# Designing a minibinder against a transglycosylase SLT domain-containing protein

The target was a transglycosylase SLT domain-containing protein from Pseudomonadota.

Target sequence: MTVTTRRATLALLLLAPLAACASRPKEPQSTGPAEINHLIAQYSREYDVPESLIHHVVKVESSYNPAARNGPYYGLMQIVPQTAATMGHRGPPSELLDAATNLRYGVKYLRGALLVARGNPTRAYDWYRRGYYYEAKRMGLLRETGLRA

Starting binder sequence: MTDEEMRQILDAMLAFLEGYEPDEAYAEFRALFEQWKASDDPDEKDRLRDRLYGLFQEGLREYRERRARGEQ

The two are predicted to dock like this:
Amino acid sequence: MTVTTRRATLALLLLAPLAACASRPKEPQSTGPAEINHLIAQYSREYDVPESLIHHVVKVESSYNPAARNGPYYGLMQIVPQTAATMGHRGPPSELLDAATNLRYGVKYLRGALLVARGNPTRAYDWYRRGYYYEAKRMGLLRETGLRA
Amino acid sequence: MTDEEMRQILDAMLAFLEGYEPDEAYAEFRALFEQWKASDDPDEKDRLRDRLYGLFQEGLREYRERRARGEQ
Repeated sequence: MTVTTRRATLALLLLAPLAACASRPKEPQSTGPAEINHLIAQYSREYDVPESLIHHVVKVESSYNPAARNGPYYGLMQIVPQTAATMGHRGPPSELLDAATNLRYGVKYLRGALLVARGNPTRAYDWYRRGYYYEAKRMGLLRETGLRA
Repeated sequence: MTDEEMRQILDAMLAFLEGYEPDEAYAEFRALFEQWKASDDPDEKDRLRDRLYGLFQEGLREYRERRARGEQ
């Protein structure tokens, strides 16, 4: 019934978690190329979204690569053209590979996620990834998030 | 946003669902989109748009979940 798993010879002793994981200072807020950092600061102020949250999303979604493509997702914040259009983008999807354009509409969408998350950044990124239309509707926030004109 | 701009957005969402989601999600979206196109009532169009946006976001979420499970 039970198949005995053969022992795996591990050469990963050098990677054993040191107690340093528990004592390691919090990872510094990620900083990208200077131009992208400047745009993040700009849209942070414009949409009232913490810079650290935008940096987290950009790092996780694209590793600060404005040319990143994954299936239907474009650019720094990995947004789909349909979401960008809902946020007000007009023009071809290729414009979303421009850093400023991607951040403009991606941070606006992230602001909506932050509102639905009631200001909690961890929950905001969860909502950003999942889509928050029904939650915004339930909370009466469709206009505030930009999902309704 | 004009109705023509909205129609173009909804049409692009339909194309996404056709390419990435099961036939049931595509068929449901398509049926509601036809109702949206046929309606002359702005309140009805708003309600239909809301349902269509919800279906689209659900489809994106399912796509991202499949991608995260290692289809990347």

Every structure and binding outcome described here was computed rather than measured.

## Contacts around target Q82 and Y133

Step 1 made M13K in helix 1 of the starting binder, which served as the reference, the best design so far. M13 had rested against target Q82. Predicted binding, given M13K, dropped sharply, and methionine stayed. The variant could not be placed reliably on the target, so a penalty for burying lysine's charge was only a possible explanation.

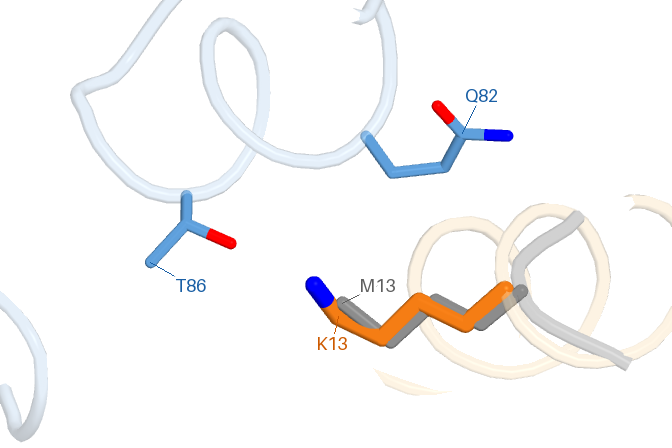
M13K beside target Q82 and T86, with the old side chain gray, the new one orange and target residues blue. These views use one predicted model apiece and draw its polar contacts as dashes; only those that persist from model to model count as bonds in the text.

Step 2 made D50Y in helix 3, where aspartate had formed a hydrogen bond with target Y133 and a salt bridge with target R148. For D50Y, the model expected binding to fall, and D50 stayed. Tyrosine touched both partners but made neither bond, suggesting that bulk could not replace the negative charge.

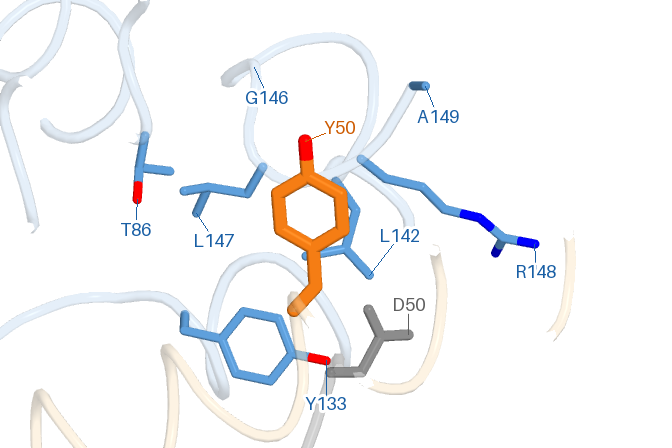
D50Y with target Y133, L147 and R148.

Step 3 made Q57E in helix 3. Glutamine had lain against target G131 and Y133, hydrogen-bonding to target Y109 and the Y132 and Y133 backbone. When modeled, Q57E appeared to enhance binding greatly, and it entered the reference. Glutamate kept these contacts except the Y109 bond. Its charge may have strengthened the backbone bonds and suited a surface bearing target R129 and R130.

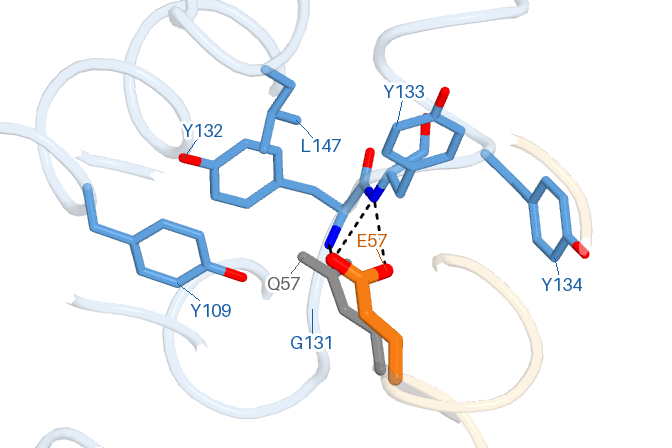
Q57E with target Y109, G131, Y132 and Y133.

Step 4 made R49Y in helix 3, where arginine had sat close to target R148. Per the model, R49Y probably enhanced recognition by a wide margin, and it joined Q57E in the reference. Tyrosine lay against target R148, likely replacing repulsion between positive charges with favorable packing.

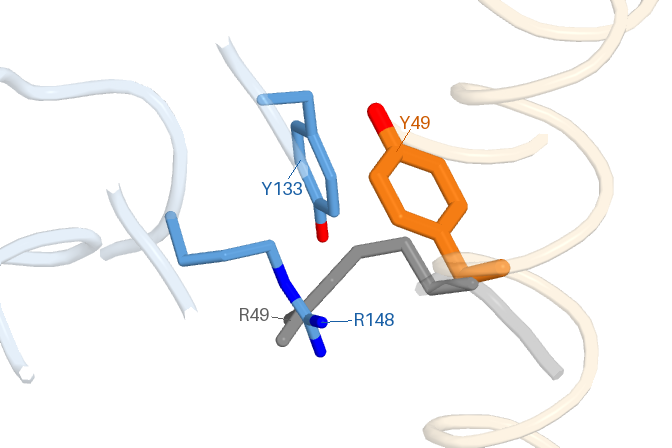
R49Y with target Y133 and R148.

Step 5 combined F16Q/D50Q/R51V. In helix 1, F16 had touched target P72. In helix 3, D50 now bonded to target Y133 and Y134 and paired with target K137 and R148, while R51 only grazed target Y134. The resulting binder was predicted to be looser than the reference and was dropped. Q16 still met target P72 and V51 remained marginal, but Q50 kept only packing against target Y133. The missing salt bridges were a plausible cause, though no substitution was isolated.

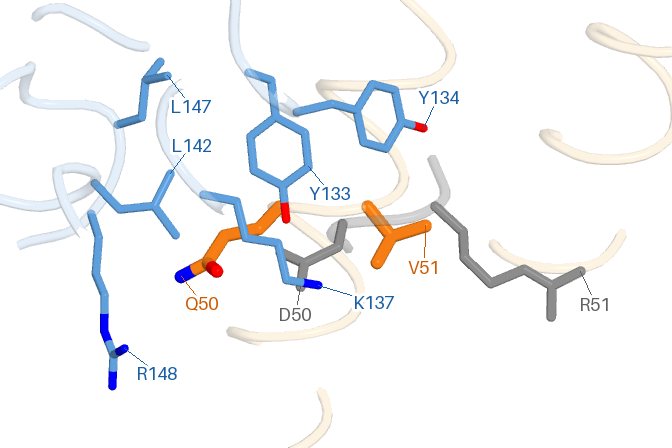
D50Q/R51V with target Y133, Y134, K137 and R148.

Step 6 made A12L in helix 1. Alanine had touched target Q82 and hydrogen-bonded to it through the binder's backbone. The computed outlook for A12L was likely neutral, and the reference stood. Leucine preserved both interactions, suggesting that there was room for a larger side chain but little reward for it alone.

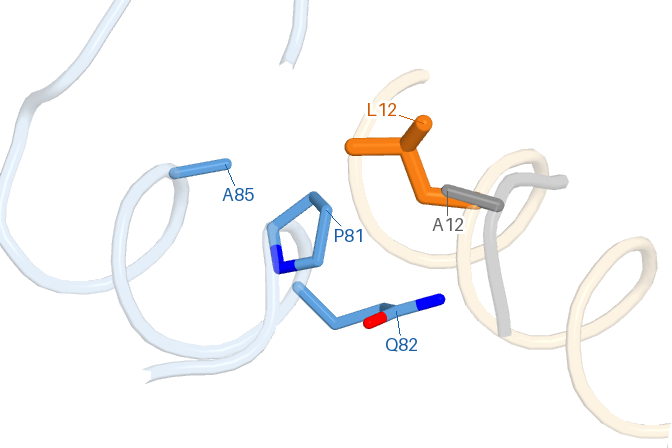
A12L with target P81, Q82 and A85.

## The charged positions of binder helix 3

Step 7 combined E57M/R64K/R67L. E57 had bonded to the backbone of target Y132 and Y133, R64 had paired with target E61 and touched target Y73, and R67 had brushed target N70 and G71. Given these substitutions, predicted binding dropped steeply, and none was kept. M57 made packing contacts without hydrogen bonds, K64 lost the salt bridge, and L67 had no lasting contact. The lost polar interactions probably mattered, but their shares could not be separated.

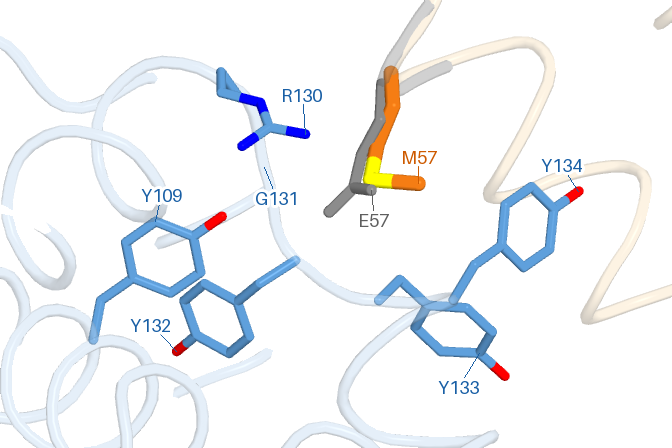
E57M with target G131, Y132, Y133 and Y134.

Step 8 made D50L, replacing the aspartate that bonded to target Y133 and Y134 and paired with target K137 and R148. The model expected binding to fall, so D50 remained. Leucine settled against target Y133, L147 and R148 without polar bonds. Aromatic, amide and aliphatic replacements had all appeared in weaker designs, pointing to a need for negative charge here.

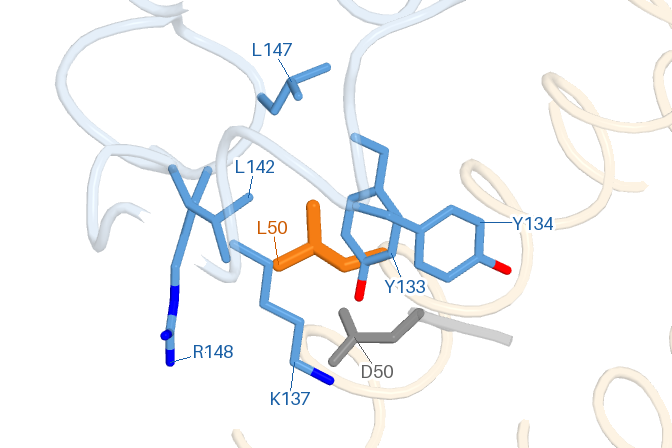
D50L with target Y133, K137, L147 and R148.

Step 9 made E57F, at the glutamate that lay against target G131 and Y133 and bonded to the adjoining backbone. When modeled, E57F appeared to impair binding severely, and E57 stayed. Phenylalanine only skimmed target T83 and Y109. Its ring could not replace the hydrogen bonds and was probably too bulky for a site suited to a polar acceptor.

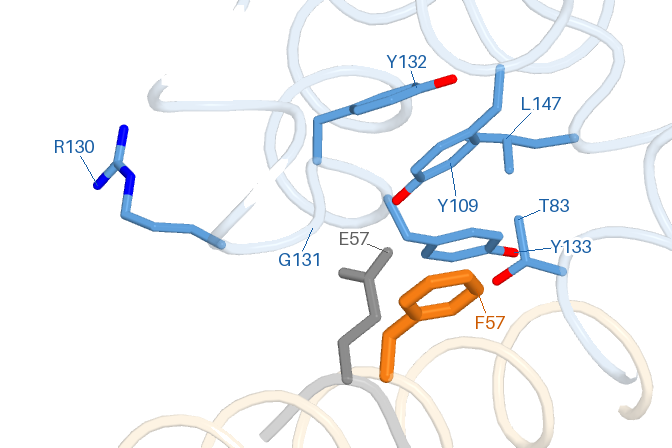
E57F with target T83, Y109, Y132 and Y133.

## The target loops around P72 and R90

Step 10 made Y63F in helix 3, where tyrosine had leaned on target P72 and Y73. Per the model, Y63F probably left recognition intact, and the reference was unchanged. Phenylalanine met the same residues, implying that the ring did the work and the hydroxyl added little.

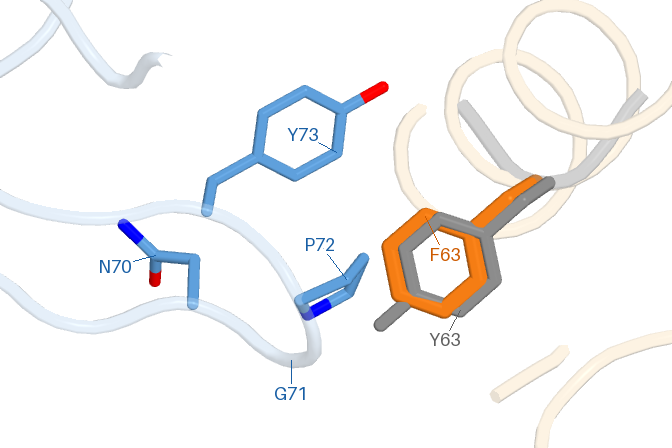
Y63F with target P72 and Y73.

Step 11 made E5D in helix 1, where glutamate had both packed against target R90 and formed a salt bridge with it. The resulting binder was predicted to be about as tight as the reference, which was retained. The shorter aspartate gave up the packing but kept the salt bridge, so side-chain length seemed unimportant here.

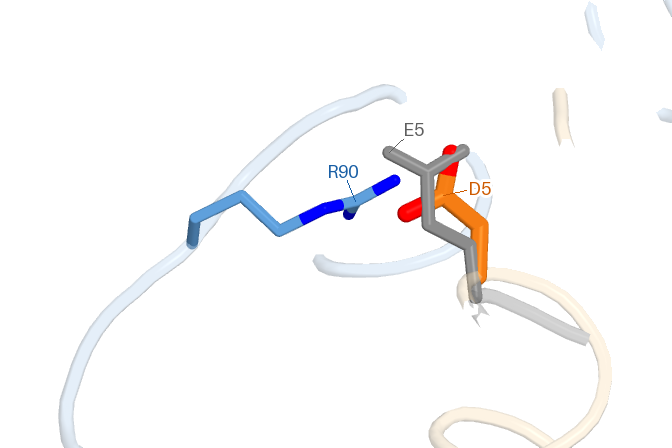
E5D with target R90.

Step 12 combined Q8Y/A12L/F56N. Q8 in helix 1 had made no persistent contact, while A12 in the same helix and F56 in helix 3 had both touched target Q82. The computed outlook was likely positive, and all three entered the reference.

Y8 lay against target A85 and R90 and hydrogen-bonded to the backbone of target G91, while binder E5 lost its hold on target R90. L12 packed against target P81 and Q82 without the earlier backbone bond, and N56 gained a hydrogen bond to target Q82. Since A12L alone had been neutral, the gain probably came from Y8, N56 or the combination.

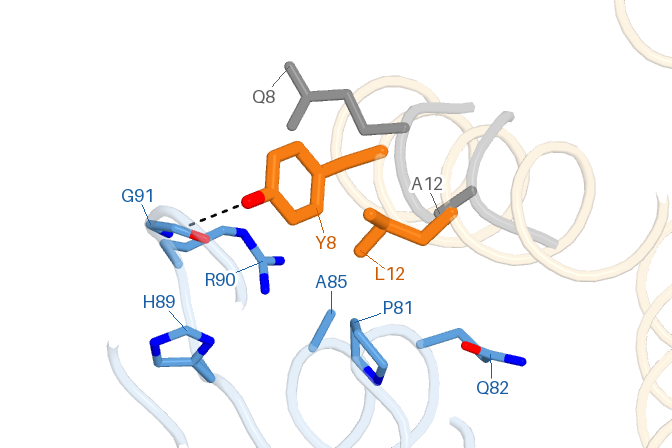
Q8Y/A12L with target P81, Q82, A85, R90 and G91.

## The packing surface at target T86, V80 and P72

Step 13 made Y53L in helix 3. Tyrosine had packed against target T86 and Y133 and hydrogen-bonded to that threonine. Predicted binding, given Y53L, dropped, and Y53 stayed. Leucine touched only target Y133, apparently being too short to reach target T86 as well.

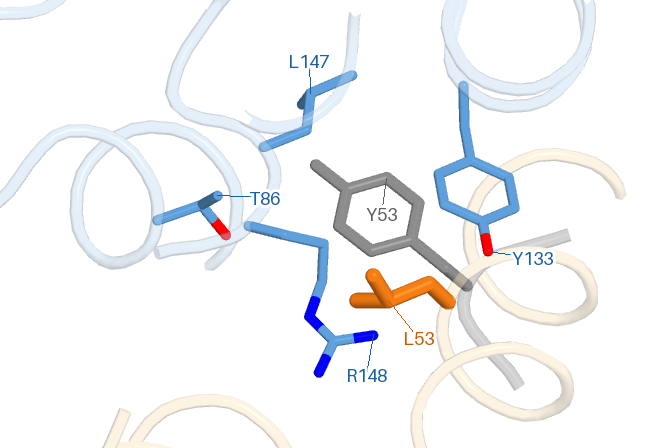
Y53L with target T86 and Y133.

Step 14 made Y53W, replacing the same tyrosine that spanned target T86 and Y133. For Y53W, the model expected binding to hold, and the reference stood. Tryptophan touched both residues and target L147 but lacked the hydrogen bond. Taken with the leucine result, this suggested that a large ring mattered more than the hydroxyl, although the added packing may have offset the lost bond.

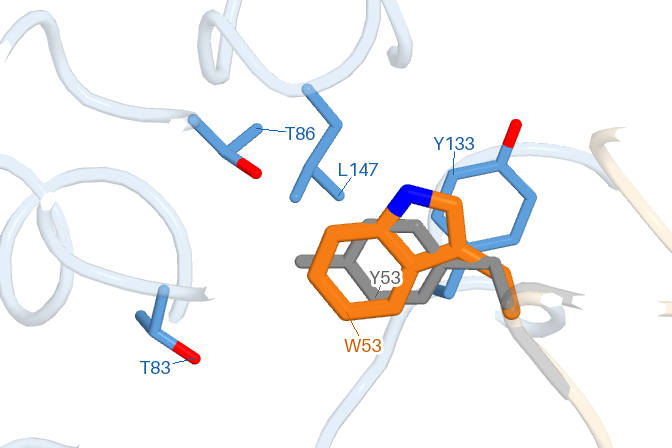
Y53W with target T86, Y133 and L147.

Step 15 combined Y8F/F16Y/L60P. Y8 had engaged target A85, R90 and G91, F16 had touched target P72, and L60 in helix 3 had covered target V80. When modeled, the set appeared to impair binding and was discarded. F8 lost the bond to target G91, Y16 still met target P72, and P60 made no stable contact. Proline may have distorted helix 3, since binder R61 and R64 also lost interactions, but its effect was not isolated.

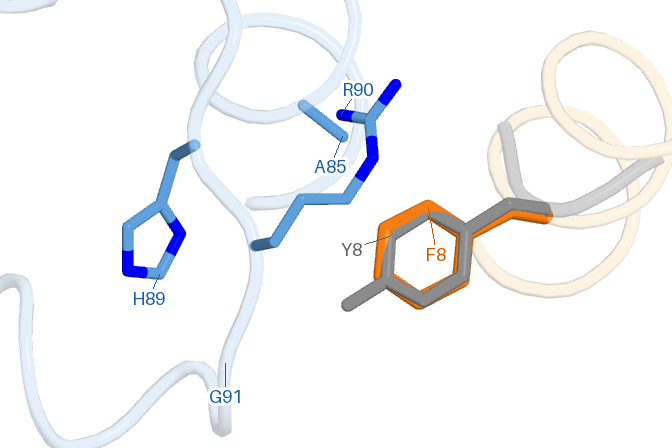
Y8F with target A85, R90 and G91.

Step 16 combined F16E/L60M/R67H. F16 had rested on target P72 and L60 on target V80, while R67 had lightly touched target N70 and Y73. Per the model, the set probably impaired recognition, and the reference stood. E16 stayed beside target P72, M60 traded target V80 for a bond from its own backbone to target Y73, and H67 had no consistent partner. Charge beside a nonpolar proline and the lost valine packing could each have contributed.

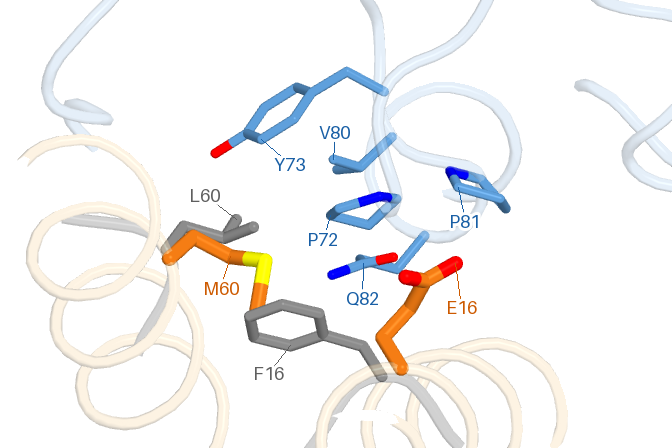
F16E/L60M with target P72, Y73 and V80.

## The interface as a whole

The best design came from step 12. It carried Q8Y/A12L/R49Y/F56N/Q57E and was predicted to bind far better than the start, with a confidently modeled interface.

Final binder sequence: MTDEEMRYILDLMLAFLEGYEPDEAYAEFRALFEQWKASDDPDEKDRLYDRLYGLNEEGLREYRERRARGEQ

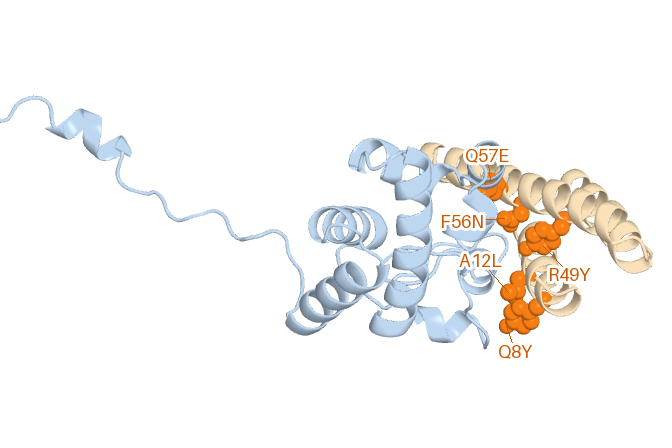
The final complex, with the target pale blue, the binder pale orange and side chains that differ from the start as orange spheres.

The predictions favored a binder whose helix 3 complemented the basic surface around target Y133. That meant glutamate at binder position 57 for the backbone of target Y132 and Y133, aspartate at 50 for target K137 and R148, and tyrosine at 49 against target R148. Binder position 53 suited tyrosine or tryptophan, and 63 suited tyrosine or phenylalanine.

Around target Q82 and R90, the predictions favored methionine over lysine at binder position 13, along with binder Y8, L12 and N56 as a set. Support for keeping binder F16, L60 and R64 was less direct, since they were changed only in combinations. The clearest things to avoid, according to the model, were positive charge at binder positions 13 and 49, loss of the acid at 50, and a nonpolar side chain at 57.